Minibinder design against a Streptomyces RelE/ParE family toxin

A phenylalanine on a loop, just past the end of a strand, was the landmark of the binding site on this target, a type II toxin-antitoxin system RelE/ParE family toxin from Streptomyces. Nothing here was measured; every structure and outcome was computed.

Target sequence: MSFDDLWVWEYVFHAEDEISYSRLVRDEVKDIADQLVEMANLGIDPAELGEPTSGTARRHDLPCGGWFTTQSLPYSRPPLLAVVEVVPPFHPL

Starting minibinder, 79 residues: GPIPVIVEPDPDDPDKISILVDGLFVEVDKDGKYYRASAKKVYGKYYLTIHDKTNNNFYVYEISEDDAKKVAALLAAIQ

Modelled complex:
Amino acid sequence: MSFDDLWVWEYVFHAEDEISYSRLVRDEVKDIADQLVEMANLGIDPAELGEPTSGTARRHDLPCGGWFTTQSLPYSRPPLLAVVEVVPPFHPL
Amino acid sequence: GPIPVIVEPDPDDPDKISILVDGLFVEVDKDGKYYRASAKKVYGKYYLTIHDKTNNNFYVYEISEDDAKKVAALLAAIQ
């Protein structure tokens, strides 16, 4: 089996250097996204995790008060948990 | 597998392009008022993401390398 069968995640609108809201927001997104991918690789459907939003997207609250949105592409190779939106908290850091 | 994309400059507006993918037709302007789009390489595959800003909907498609390069070039040209 190739590594192409394991779930990965990535931002699809932002390069990593474009996510400059704060290091805290970026680190919290990574921490949660890594956990979602780990669960997906254990066979838990990431499309069932997080809060429902419009369509098939899922919202994940951040400890800092912001949130991010994922879209699951299970038939991509590798299967992709796409981070389509990051919304930082209202207060600038 | 990759989904075919048709991307063209708008003949009447140099600040717009049109994208047709999987039956979805959108026009993207340089300011991203109604739609914005991105083509990105992720783990050796190429993806087109379309954000419908009016409805806050996201569409993510795997596309070919050639289509991704064409989309990226035309998006850059309207900036």

The binder met the toxin with strands 4 to 6. Its R36, S38, T49, H51 and F58 gathered around that phenylalanine, target F13, while its V42, Y43, Y47 and V60 covered a hydrophobic patch formed by target V8, L73, P78 and L80. A script chose the replacements, making each mutant from the baseline, the best design up to that point.

1. Y47L+E62I ranked worse than the starting design. Binder Y47, on strand 5, had rested against target L73 and L80 and hydrogen-bonded to S76, whereas binder E62 had no stable contact. The mutant could not be placed reliably, so the lost hydroxyl was only a possible cause.

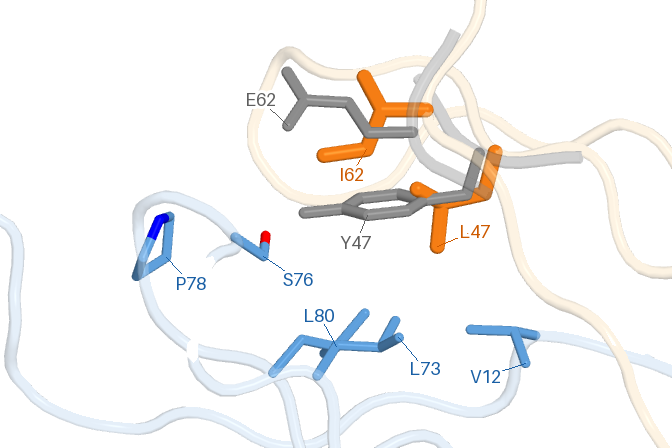
Y47L+E62I near target L73, S76 and L80, with old side chains gray, new ones orange and target residues blue. In every panel, a dashed line is a polar contact in that particular model; some don't hold up in repeat predictions, and the text doesn't count them.

2. I50L+F58N+E62R underperformed in silico. Of these binder residues, only F58 on strand 6 had engaged the toxin, lying against its F13, V84 and E85. A small polar amide would probably cover that surface poorly, though no dependable pose emerged to show it.

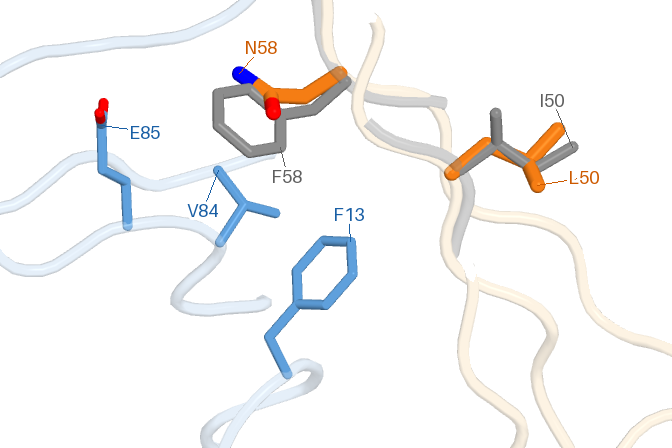
F58N+I50L laid onto the earlier design's pose, beside target F13, V84 and E85.

3. I50R+N55S+F58Y was expected to hurt. Tyrosine kept the ring at binder position 58 but added a hydroxyl near nonpolar target side chains, and arginine put a charge into strand 5. Binder N55 had only grazed target S54. With the complex uncertain, these effects could not be separated.

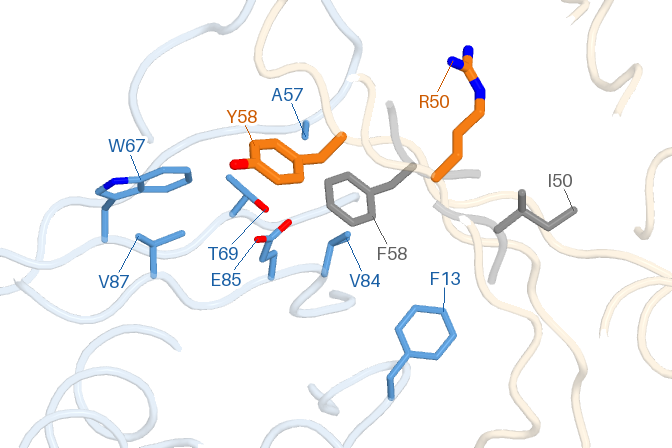
F58Y+I50R with target F13, A57, V84 and E85.

4. S38V+K40Y+V42W+T49I was expected to reduce affinity. On strand 4, binder S38 and K40 had hydrogen-bonded to the backbone of target V12 and Y11, respectively. Both donors were replaced, and tryptophan may have crowded target E10 and L80, but the new geometry was unresolved.

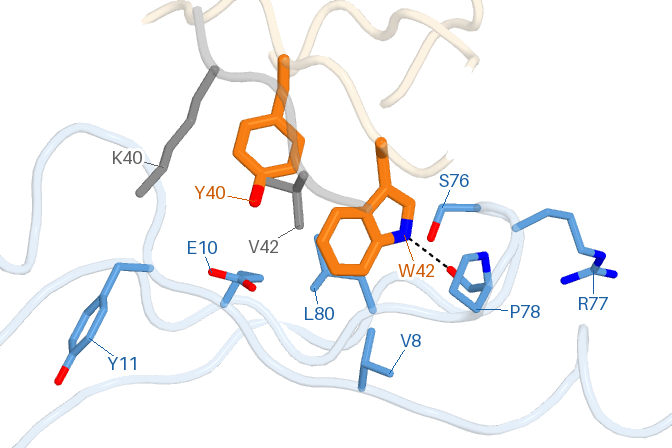
V42W+K40Y beside target E10, Y11 and L80.

5. With R36Y+K40F, the design ranked worse and found no convincing pose. Binder R36 had leaned on target F13, a plausible partner for another ring. Phenylalanine at binder position 40, however, could not reproduce the lysine's hydrogen bond to the backbone of target Y11.

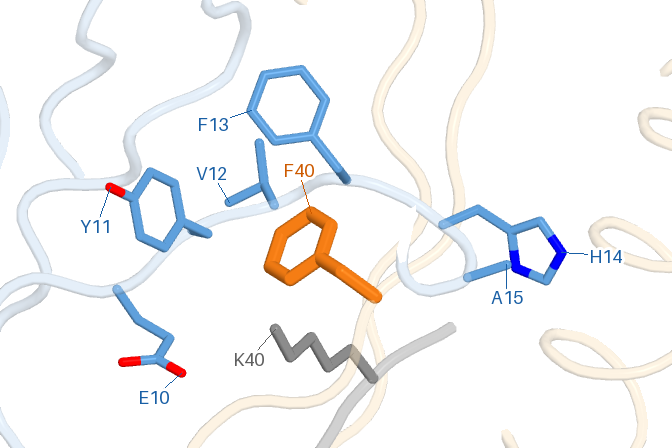
K40F along target Y11, V12, F13 and H14.

6. D22G+N56D ranked about level with the baseline and was not kept. Binder D22 lay in a loop without steady target contact, and binder N56 had bonded to target S54 through its own backbone, which aspartate could in principle also do. The mutant's placement was too doubtful to confirm that.

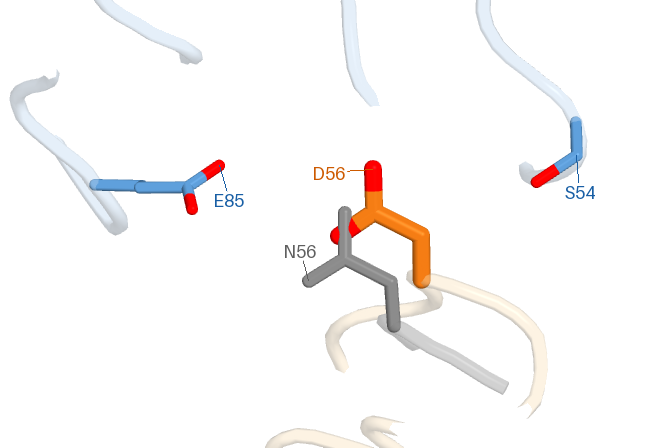
N56D with target S54 and E85.

7. S38N+Y43W+K45R+I50E underperformed in silico. Binder Y43, in a loop, had nestled against target V8 and P78, and binder K45 had bonded to the backbone of target R77. Larger side chains may have fitted badly, or glutamate may have unsettled strand 5; no trustworthy complex was available to decide.

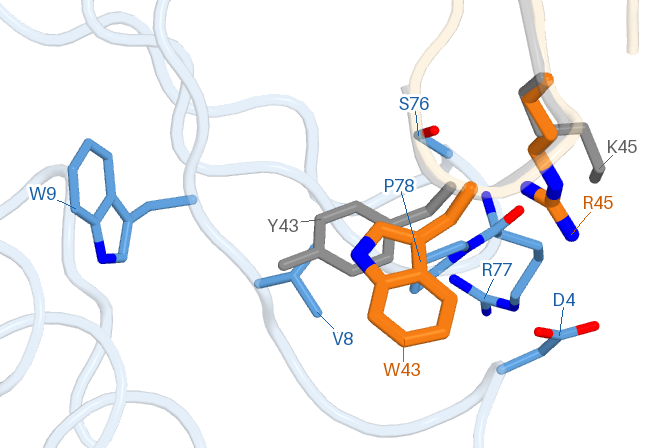
Y43W+K45R laid onto the earlier design's pose, near target V8, R77 and P78.

8. A37V+Y43F+Y47L+N57D left the ranking essentially unchanged and was set aside. It removed the binder hydroxyl that had bonded to target S76 and altered N57, a partner of target S54, while keeping positions 43 and 47 hydrophobic. The pose was uncertain, and contacts did not explain the tie.

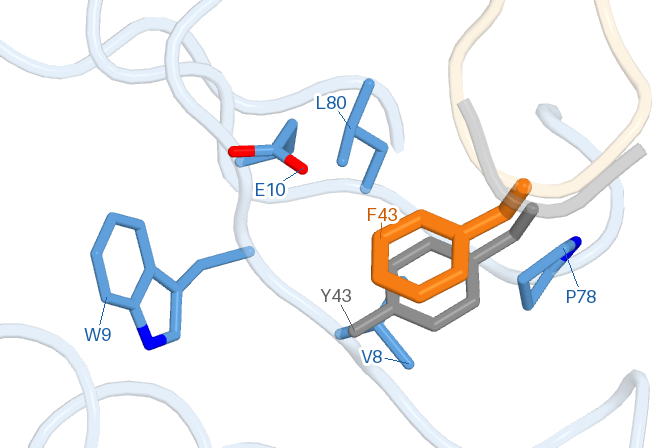
Y43F among target V8, W9, P78 and L80.

9. K40Y+V60F was expected to hurt. The binder gave up the lysine that reached the backbone of target Y11 and put a bulky ring where V60, on strand 6, had met target L73. Either could have been costly, and the model offered no clear arrangement.

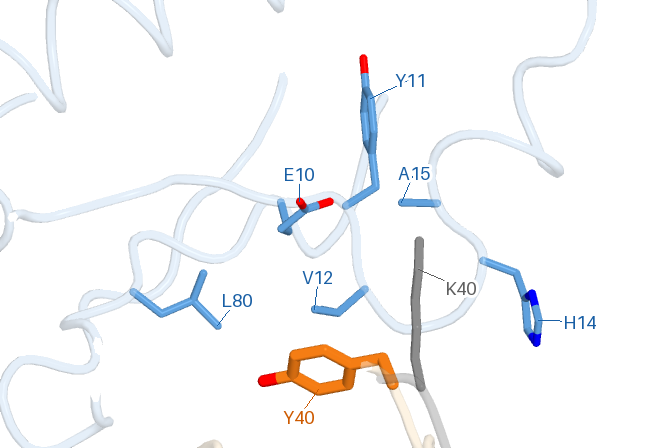
K40Y next to target E10, Y11 and V12.

10. R36M+K40I+K45Y+V60I ranked worse. Positive charges gave way to largely hydrophobic groups, including the binder lysines that had bonded to the backbone of target Y11 and R77. Exposed backbone generally prefers polar partners, a reasonable explanation that lacked a reliable pose to support it.

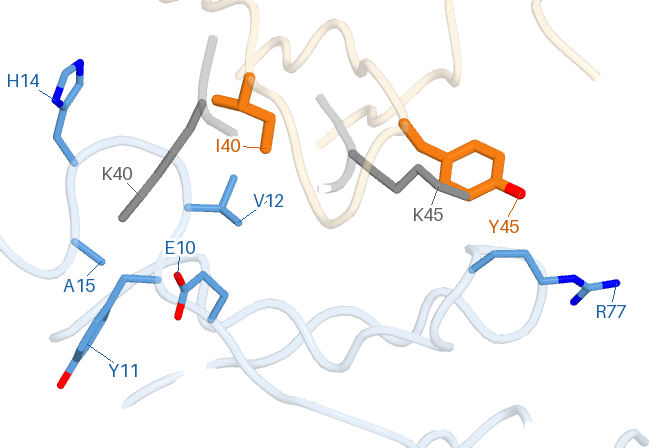
K40I+K45Y with target Y11, V12 and R77.

11. Y47T+I50G+N56H was expected to reduce affinity, so the starting design remained the baseline. Threonine was probably too short to cover target L73 and L80 as binder Y47 had, and glycine may have loosened strand 5. Where this mutant would sit was unclear.

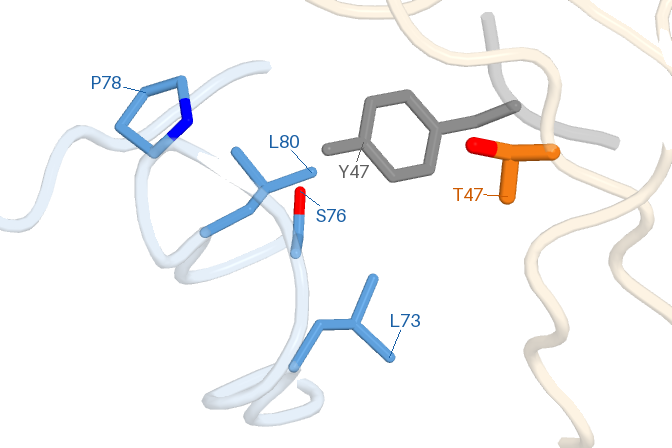
Y47T facing target L73, S76 and L80.

12. D12N+V26A+V60I outperformed the starting design in silico and became the baseline. Binder I60 retained target L73 and also reached Q71, although binder N57 lost its hydrogen bond to target S54. The extra methyl group plausibly improved packing, but V60I had also been part of mutant 10, and binder N12 and A26 may have helped without steadily touching the toxin.

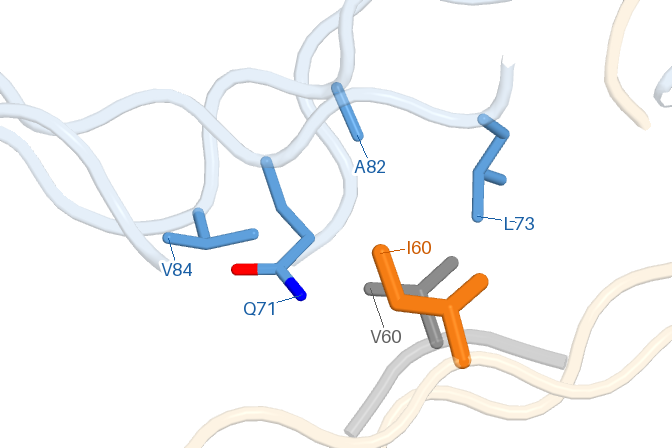
V60I against target Q71, L73, A82 and V84.

13. S18T+F25Y made no appreciable difference to the ranking and was not carried forward. These conservative replacements sat on binder strands 2 and 3, with no persistent target contact before or after, which fitted the neutral result.

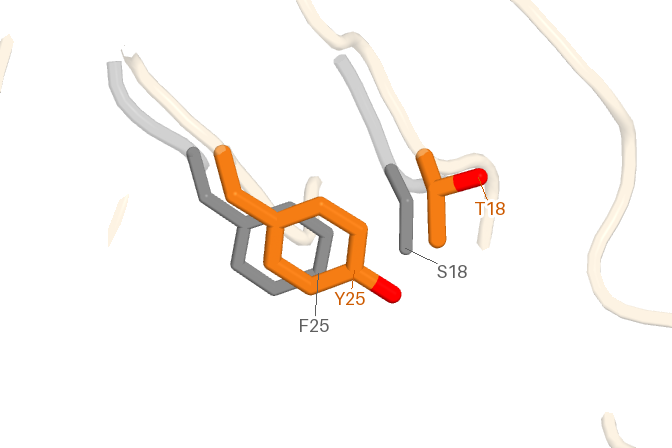
S18T+F25Y, with no target residue close enough to be drawn.

14. Y43V+F58L ranked far worse. In the baseline, binder Y43 covered target V8 and P78, and binder F58 lay against target F13, A57, V84 and E85. Trading both rings for smaller aliphatic groups probably thinned the packing in both regions, and the binder no longer docked convincingly.

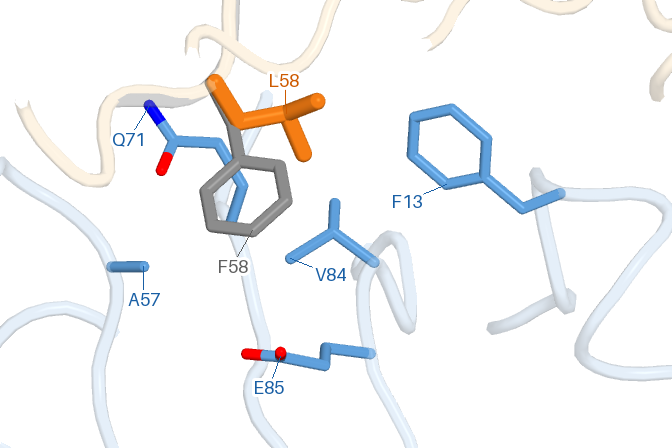
F58L laid onto the earlier design's pose, near target F13, A57, V84 and E85.

15. R36W+K40R+Y47F+F58V underperformed by a wide margin in silico, with no credible pose. Arginine preserved the charge of binder K40, and Y47 was no longer bonding to target S76 in this baseline, so its hydroxyl looked dispensable. Suspicion fell more naturally on the shrunken F58 or the tryptophan beside target F13, though neither was isolated.

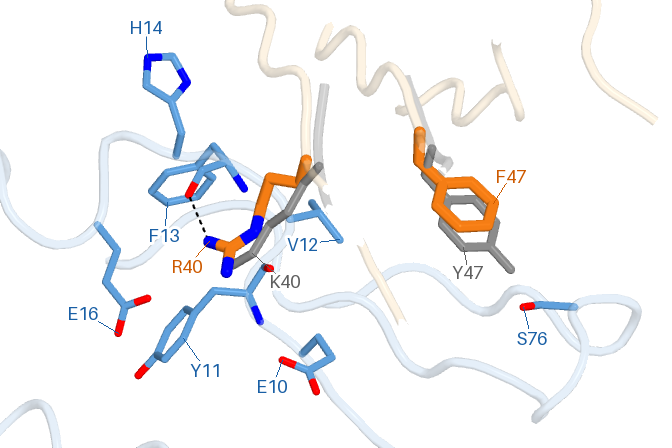
K40R+Y47F with target E10, Y11, V12 and S76.

16. K16A+Y47L was expected to enhance affinity greatly and became the baseline. The contacts did not explain this: binder L47 only brushed target V12 and L80, where tyrosine had rested on L73 and L80, and binder S38 lost its bond to the backbone of target V12. Binder position 16, on strand 2, made no stable contact either way. Since Y47L had brought no gain in mutants 1 and 8, its context or K16A presumably mattered.

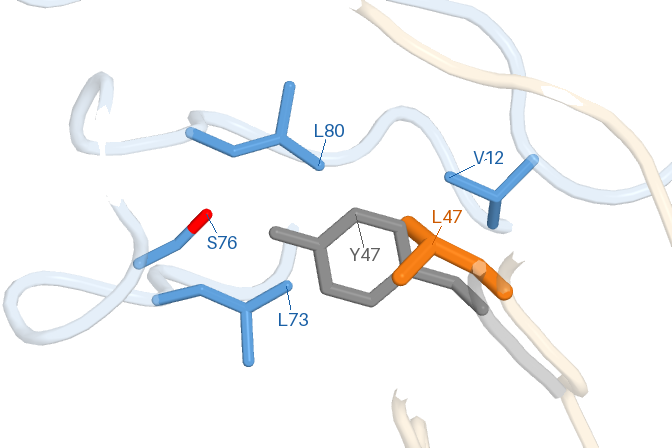
Y47L near target V12, L73, S76 and L80.

17. A16K+F25W+N56D+E62L ranked far worse. Binder N56 had hydrogen-bonded to target S54, whereas aspartate sat close to the like charge of target E85. Repulsion was one candidate, but N56D had been tolerated in mutant 6. The other replacements, including the restored K16, had no lasting target contacts and may have acted through the binder's fold.

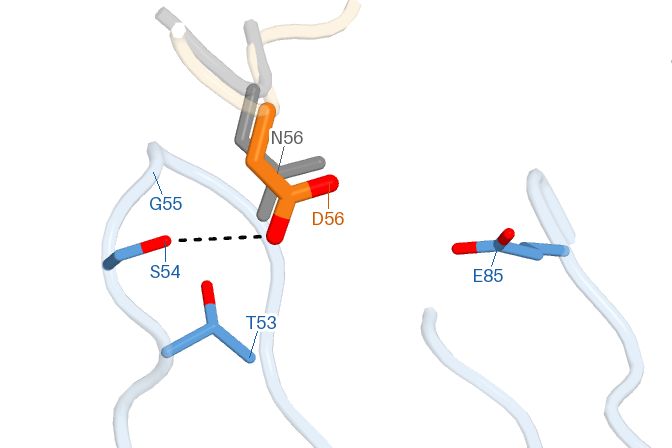
N56D beside target T53, S54, G55 and E85.

18. R36L+A37V+K40H was expected to reduce affinity sharply. Binder L36 and V37 met target F13 much as their predecessors had. H40 bonded to the backbone of target V12 and F13 instead of Y11 and gave up H14. Elsewhere, binder S38 and I60 regained target V12 and Q71, while binder N56 and F58 lost target S54 and F13. The shorter histidine may have shifted the interface unfavorably.

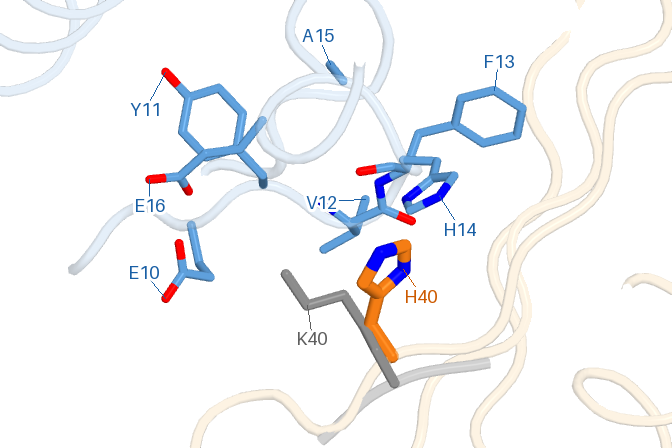
K40H along target Y11, V12, F13 and H14.

19. S18T+N56D+Y61I+A72D ranked better and was kept. Binder D56 again lay near target E85, helix residue D72 just skimmed target H14, and T18 and I61 had no steady contacts. Binder K40 gained packing and a backbone hydrogen bond at target F13, and binder Y43 reached target E10, while binder R36, T49 and F58 let go of F13. That adjustment may have outweighed the repulsion, but no single replacement could be credited.

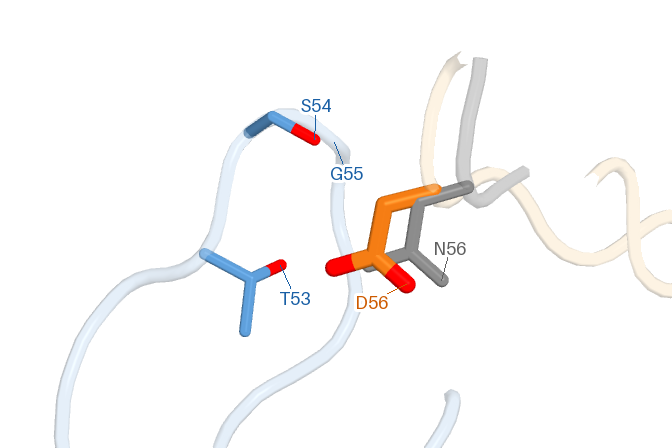
N56D next to target T53, S54 and G55.

Mutant 19 was the best design overall. It carried D12N+K16A+S18T+V26A+Y47L+N56D+V60I+Y61I+A72D, ranked far better than the start and had a confidently predicted interface.

Final sequence: GPIPVIVEPDPNDPDAITILVDGLFAEVDKDGKYYRASAKKVYGKYLLTIHDKTNDNFYIIEISEDDAKKVDALLAAIQ

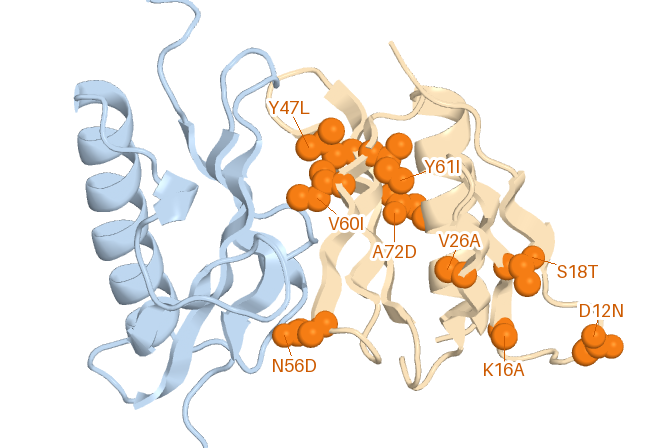
The whole final complex, target pale blue and binder pale orange, with side chains that differ from the start as orange spheres.

For this target, the predictions favored a long, positively charged hydrogen-bond donor at binder position 40. In the final model, K40 formed a salt bridge with target E10, bonded to the backbone of Y11 and F13, and lay along V12, F13 and H14. They also favored aromatic rings at binder positions 43 and 58: tyrosine covering target V8, E10, P78 and L80 and bonding to the backbone of W9, and phenylalanine over target A57, V84 and E85.

Around these, the preferred design used medium-sized aliphatic side chains, with V42 against target E10 and L80, I60 against target Q71 and L73, and leucine at position 47. Binder K45 and T49 supplied hydrogen bonds to the backbone of target R77 and V12, and the small S38 sat against target F13.

The predictions argued against replacing binder K40 or F58, even with similar residues, and against bulky rings at positions 42 and 60. Mutants altering binder R36, I50 or E62 also always ranked worse, although the latter two had no steady target contact. Because every replacement came with others, these were trends across combinations, and positions outside the interface deserved attention alongside those within it.